# Substitutions in a nanobody against a seed-plant bZIP domain-containing protein

The surface covered by the nanobody (VHH) was mostly helical, with hydrophobic side chains set among polar and acidic ones. It belonged to a bZIP domain-containing protein from seed plants (Spermatophyta).

Target sequence, possibly a single domain: MMFSRLFGRPKEEANPISTLDKLNETLEMLEKKEKVLQKKIQAEVEKARDFTRAKNKKAAIQCLKRKRLYEVQIEQLGNYQLRIHDQMIMLEGAKATTETVAALRTGS

Starting binder: EVQLVESGGGLVQTGDSLRLSCAASGSVSGINIMAWFRQAPGKQRELVARVDRGGNIKYADFAKVRFTISRDTAKQTVYLQMSSLRPEDTAVYYCAVFKGRYAYWGQGTQVTVSS

The two are predicted to dock like this:
Amino acid sequence: MMFSRLFGRPKEEANPISTLDKLNETLEMLEKKEKVLQKKIQAEVEKARDFTRAKNKKAAIQCLKRKRLYEVQIEQLGNYQLRIHDQMIMLEGAKATTETVAALRTGS
Amino acid sequence: EVQLVESGGGLVQTGDSLRLSCAASGSVSGINIMAWFRQAPGKQRELVARVDRGGNIKYADFAKVRFTISRDTAKQTVYLQMSSLRPEDTAVYYCAVFKGRYAYWGQGTQVTVSS
């Protein structure tokens, strides 16, 4: 437990197992951003409906334009998630190989 | 939240073909990757093939020639067509789905190839 209190160690790093942890943290962040964007899209849809009912076409169109901008951001987040998922799939194989080597080392 | 049901496994002879299916249900929007993995007794789990939401496919080297992955997006189902099966293909085959920060796994379907 000692090393968990030594933030700022000189230069350590770049370890495949910590890479999996960083990928998970990034996925967590992207998930939070997607949830916020989905809420913003929902709000713009409701506003657009209200403005349409009030016969305010200009304001309704602005809501739909903002909705589209949020949709584009969600597409970009999805592309990033896809790259991360592919990296995790490749690291899953490397992790399994490491476990096999460890088992052979113990012998039987 | 995603539930996976594999089917199509069984006992076959060397040279036979099998088609595995995996149906995804529950919160299926936003699935990025659907994949097949396999694990023989006492060995590590290994990727067989995966297809992403754009239709791009990757195979493990051992699977490139004999196996074909495909996806029915309307049914949210992924298939693995296995041809020219060999005893070394004997394993539990797992379906996996990658969505958000999680990977979801099926319970697996046994494929046994006898000589």

All structures and binding effects were computed, and none was checked by experiment. Residues were numbered sequentially along each chain, without an antibody numbering scheme.

At the start, the binder's three CDR loops and part of its framework lay along the target helix from G78 to E92, and CDR3 also reached target L27, E28 and E31. Each variant was made from, and compared with, the best design so far, called the incumbent.

## 1. F98→Y

F98→Y in CDR3 strengthened the modelled interaction, and this variant became the incumbent. Tyrosine kept the phenylalanine's packing against target H85 and I89 and added M88. The benefit probably came from covering more of the helix while retaining an aromatic ring.

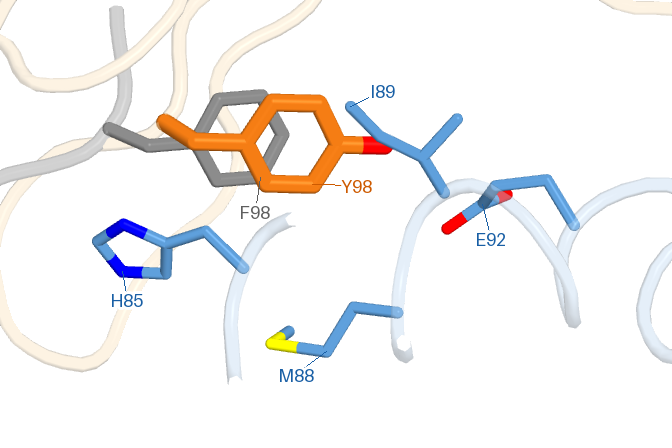
F98→Y, with the old side chain in gray, the new one in orange, and target H85, M88, I89 and E92 in blue. These views use one predicted model apiece and draw its polar contacts as dashes; some don't hold up in repeat predictions, and the text doesn't count them.

## 2. D52→S

D52→S in CDR2 was predicted to diminish binding and was dropped. Both side chains rested on target L82, but neighbouring contacts changed. Binder N56 and R101 gained packing, while N32 and I33 lost some and R53 lost its hydrogen bond to the target G78 backbone. Aspartate may have helped position the surrounding loops.

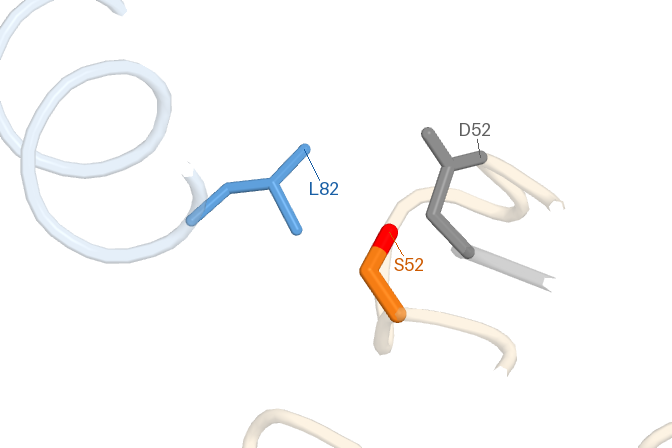
D52→S beside target L82.

## 3. N32→H

With N32→H in CDR1, the binder was predicted to bind far more weakly, so the incumbent stood. Asparagine had hydrogen-bonded to target Q81 and H85 and lain against L82 and H85. The variant could not be placed reliably, leaving its contacts unknown. A rigid, polar ring may have fitted poorly so close to the helix.

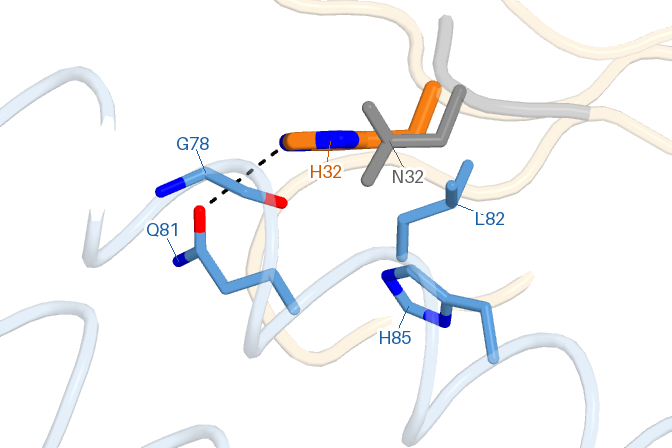
N32→H with target G78, Q81, L82 and H85.

## 4. K99→F

K99→F in CDR3 was predicted to be harmful and was discarded. Lysine and phenylalanine each only grazed target H85, so the contacts did not explain the loss.

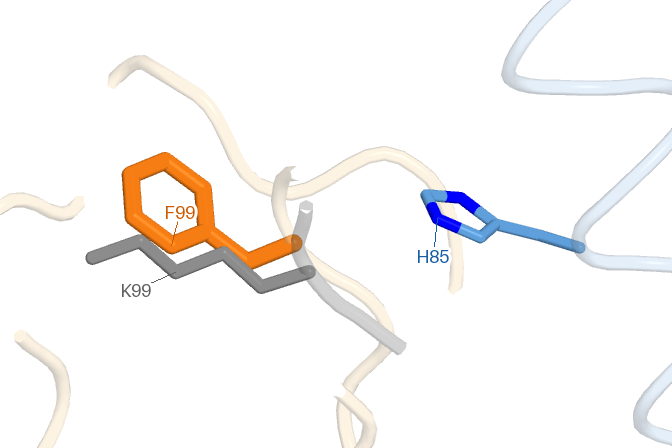
K99→F near target H85.

## 5. R101→F

The modelled interaction became much weaker with R101→F in CDR3, and arginine stayed. It had packed against target L27, E28 and E31 and formed salt bridges with both glutamates. Phenylalanine still met L27 and E31, in a shifted pose, but could not pair with their acidic surroundings. Losing the salt bridges probably contributed to the decline.

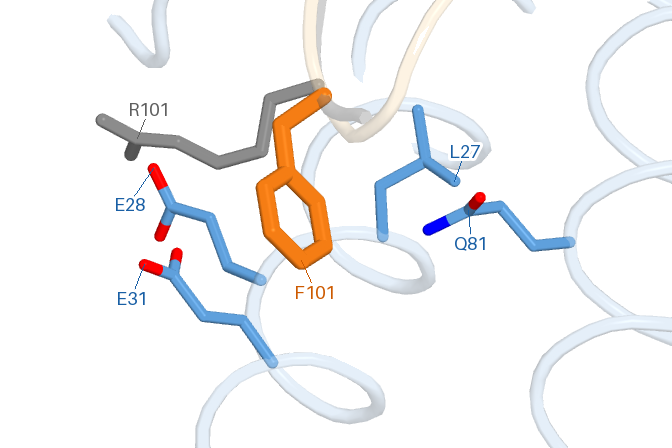
R101→F with target L27, E28, E31 and Q81, the old binder superimposed on the new pose.

## 6. Y102→F

Y102→F in CDR3 left predicted binding about the same, and the incumbent was retained. Neither ring held a lasting contact with the target, which suggested that the hydroxyl contributed little.

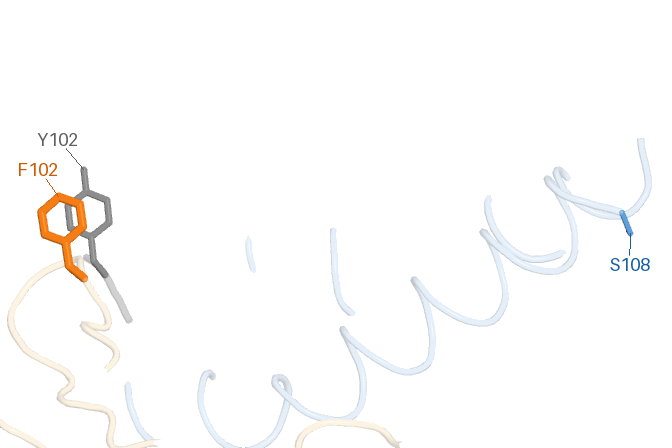
Y102→F shown with target S108.

## 7. Y98→M

Y98→M weakened the modelled interaction and was not kept. Methionine preserved this CDR3 position's contacts with target M88 and I89 but exchanged H85 for E92. The binder shifted, gaining contacts toward target G93 and T97 while CDR1 lost its packing on L82 and a hydrogen bond to H85. An aromatic ring against H85 seemed to seat it better.

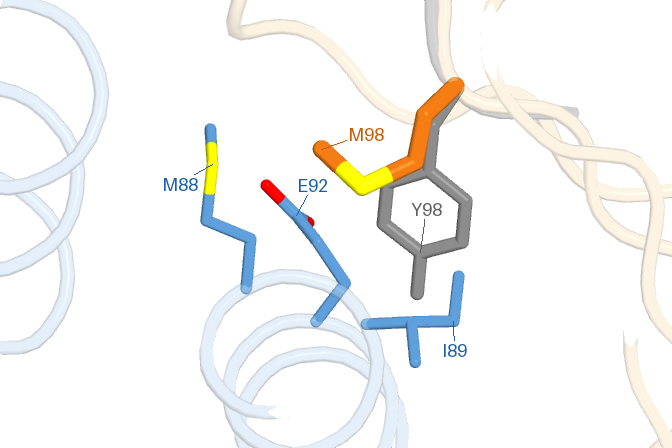
Y98→M with target M88, I89 and E92, the old binder overlaid on the new pose.

## 8. I33→Y

I33→Y in CDR1 was predicted to diminish binding sharply and was rejected. Isoleucine had sat in the middle of the site, against target L82, H85, D86 and I89. No dependable pose emerged with tyrosine, whose ring may have been too bulky for that space.

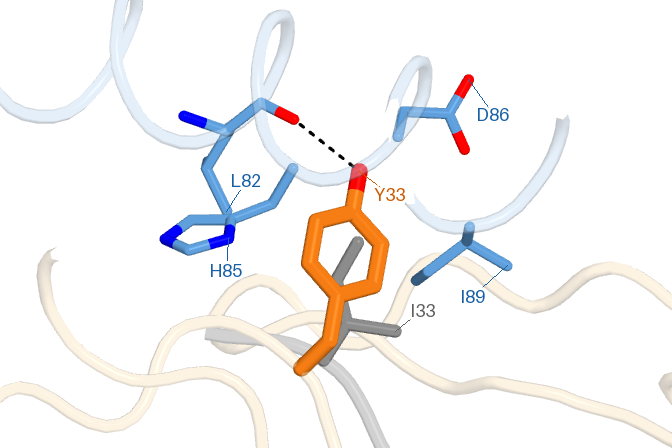
I33→Y among target L82, H85, D86 and I89.

## 9. G100→P

The G100→P variant was predicted to bind more weakly, so CDR3 kept its glycine. The glycine backbone had hydrogen-bonded to target H85, whereas proline leaned on E31 instead. Proline has no amide hydrogen and restricts the backbone, and either could have cost that bond. Binder I33 also lost its hold on target L82.

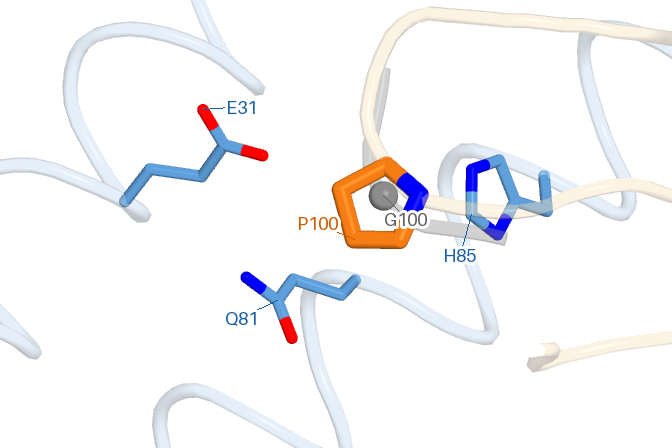
G100→P with target E31, Q81 and H85.

## 10. K58→S

K58→S in CDR2 was predicted to be harmless, but it offered no gain and was not adopted. Lysine, salt-bridged to target D86 in the starting design, only brushed it in the incumbent, and serine made no persistent contact. So marginal an interaction was apparently dispensable.

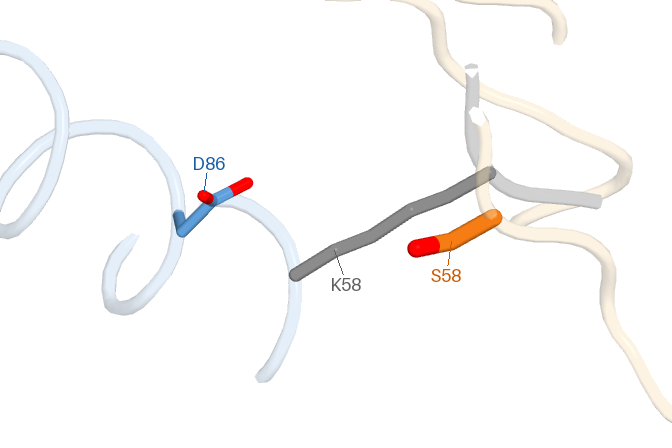
K58→S near target D86.

## 11. N32→L

N32→L in CDR1 was predicted to boost binding and joined F98→Y in the incumbent. Leucine gave up the hydrogen bonds to target Q81 and H85 and packed against G78, Q81 and L82. Glycine leaves a hollow on a helix, which plausibly suited leucine better than asparagine or histidine.

The pose also moved, so the gain may not have been purely local. Binder Q44 reached target A96 and binder R53 hydrogen-bonded to the target E75 backbone, while binder I33 kept only its contact with target L82.

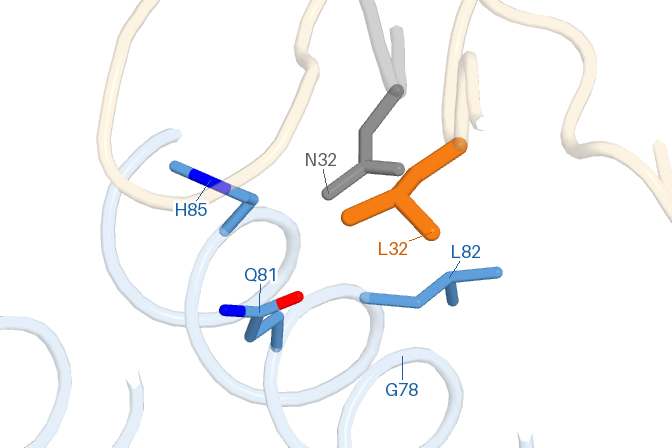
N32→L with target G78, Q81, L82 and H85.

## 12. A103→Y

A103→Y in CDR3 made the modelled interaction far weaker and was dropped. Alanine had made no stable target contact, and the variant's placement was too uncertain to show a cause. The rigid ring might have disturbed the loop.

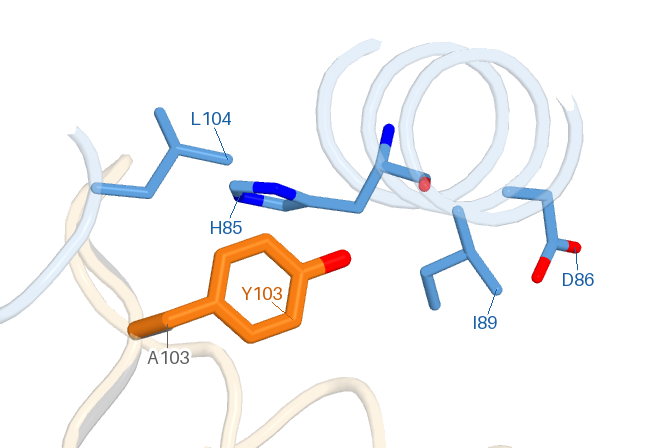
A103→Y with target H85, D86, I89 and L104, the variant laid onto the earlier design's pose.

## 13. A103→R

With A103→R, the binder was predicted to bind more tightly, and the change was carried forward. Where alanine had held no contact, arginine formed a salt bridge with target E92. Unlike tyrosine, it offered a positive charge on a long, flexible chain, which probably let it recruit this acid at the edge of the site.

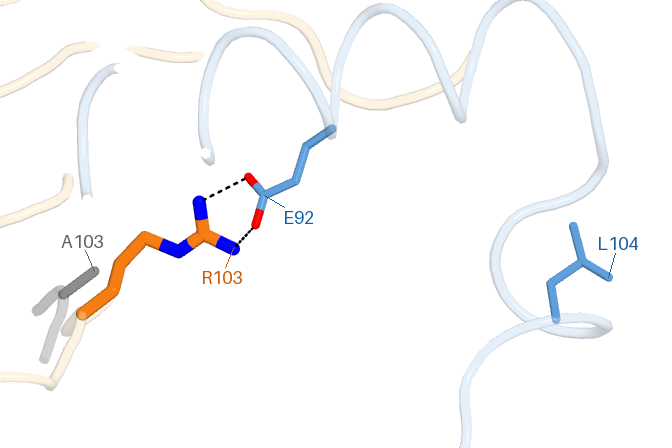
A103→R with target E92 and L104.

## 14. R101→I

R101→I was predicted to be harmful, and the incumbent stood. Isoleucine maintained CDR3's packing against target L27 and E31 but lost the salt bridges to E28 and E31. As with phenylalanine, nonpolar contact apparently could not replace charge pairing.

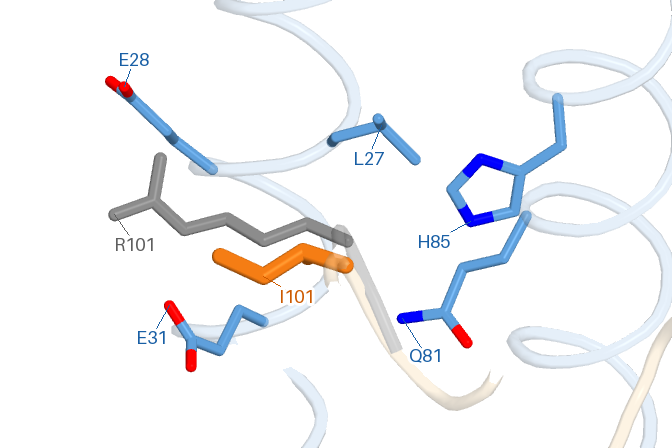
R101→I with target L27, E28, E31, Q81 and H85.

## 15. I33→V

The modelled interaction grew much weaker with I33→V in CDR1, which was rejected. Isoleucine had packed against target L82, which valine, one carbon smaller, scarcely reached. Binder Q44 also lost target A96. Shorter reach may have mattered, although these small differences did not fully explain so large a drop.

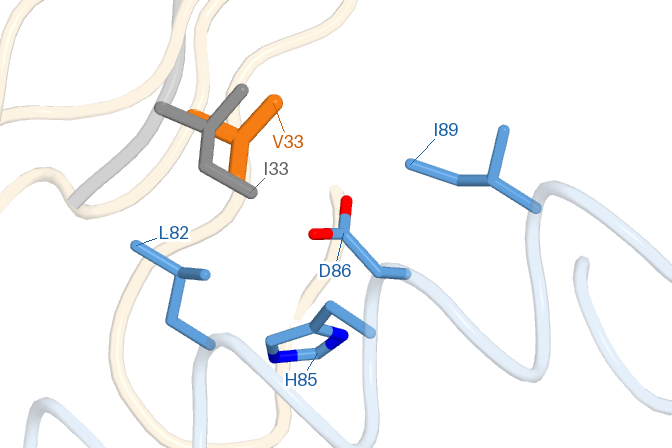
I33→V with target L82, H85, D86 and I89.

## 16. R53→E

R53→E in CDR2 was predicted to diminish binding greatly and was discarded. Arginine had lain over target G78 and hydrogen-bonded to N79 and the E75 backbone. Glutamate merely skimmed N79, and the incumbent's salt bridge from binder K58 to target D86 disappeared. Besides losing hydrogen bonds, the change may have introduced repulsion near target E75.

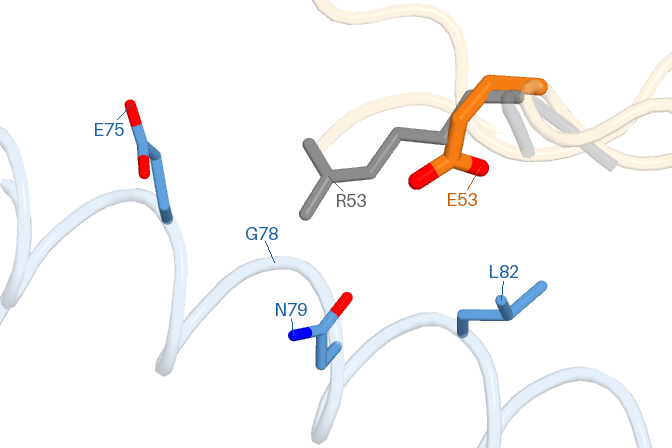
R53→E with target E75, G78, N79 and L82.

## 17. I33→L

I33→L made little difference to predicted binding, so isoleucine remained. Leucine traded packing on target L82 for glancing contacts with L82, H85, D86 and I89. Set beside the valine and tyrosine variants, this suggested that size mattered more here than branching.

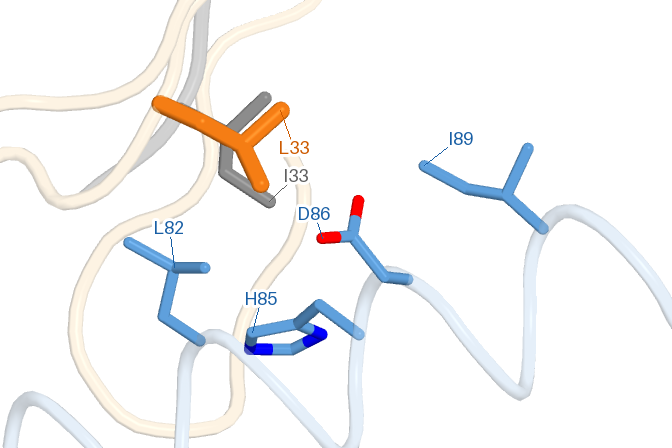
I33→L with target L82, H85, D86 and I89.

## 18. R101→V

The R101→V variant was predicted to bind more weakly and was not kept. Valine touched target L27 and E31 without bridging to either glutamate. All three nonpolar replacements thus pointed to the value of arginine's charge.

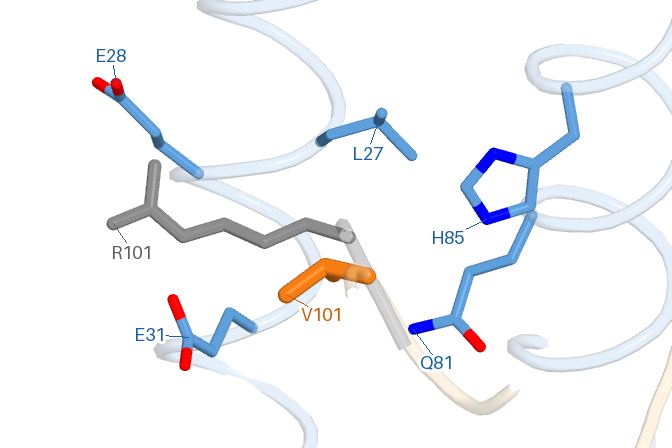
R101→V with target L27, E28, E31, Q81 and H85.

## The final design and the target's preferences

The best design carried N32→L + F98→Y + A103→R. It was predicted to bind far more tightly than the start, through a confidently modelled interface.

Final binder: EVQLVESGGGLVQTGDSLRLSCAASGSVSGILIMAWFRQAPGKQRELVARVDRGGNIKYADFAKVRFTISRDTAKQTVYLQMSSLRPEDTAVYYCAVYKGRYRYWGQGTQVTVSS

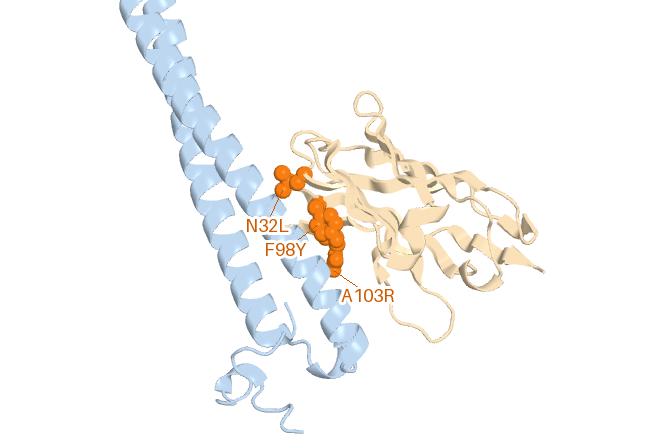
The final complex, with the target in pale blue, the binder in pale orange and side chains that differ from the start as orange spheres.

At the centre of the site, the predictions favored close packing along the target helix: leucine at binder position 32 over target G78 and Q81, isoleucine or leucine at 33 near target L82, and an aromatic ring, preferably tyrosine, at 98 against target H85 and I89. They also favored keeping binder D52 and G100, the latter with its backbone hydrogen bond to target H85.

Around that centre they favored arginine. Binder R101 paired with target E28 and E31, binder R103 paired with target E92, and binder R53 hydrogen-bonded to target N79 and the E75 backbone. Binder R50 and K58 both bridged to target D86, though R50 was never varied and K58 had appeared replaceable.

The predictions argued against histidine at binder position 32, tyrosine or valine at 33, phenylalanine at 99, proline at 100 and tyrosine at 103. On this acid-rich surface, they also disfavored trading arginine for a negative charge at 53 or for a nonpolar side chain at 101.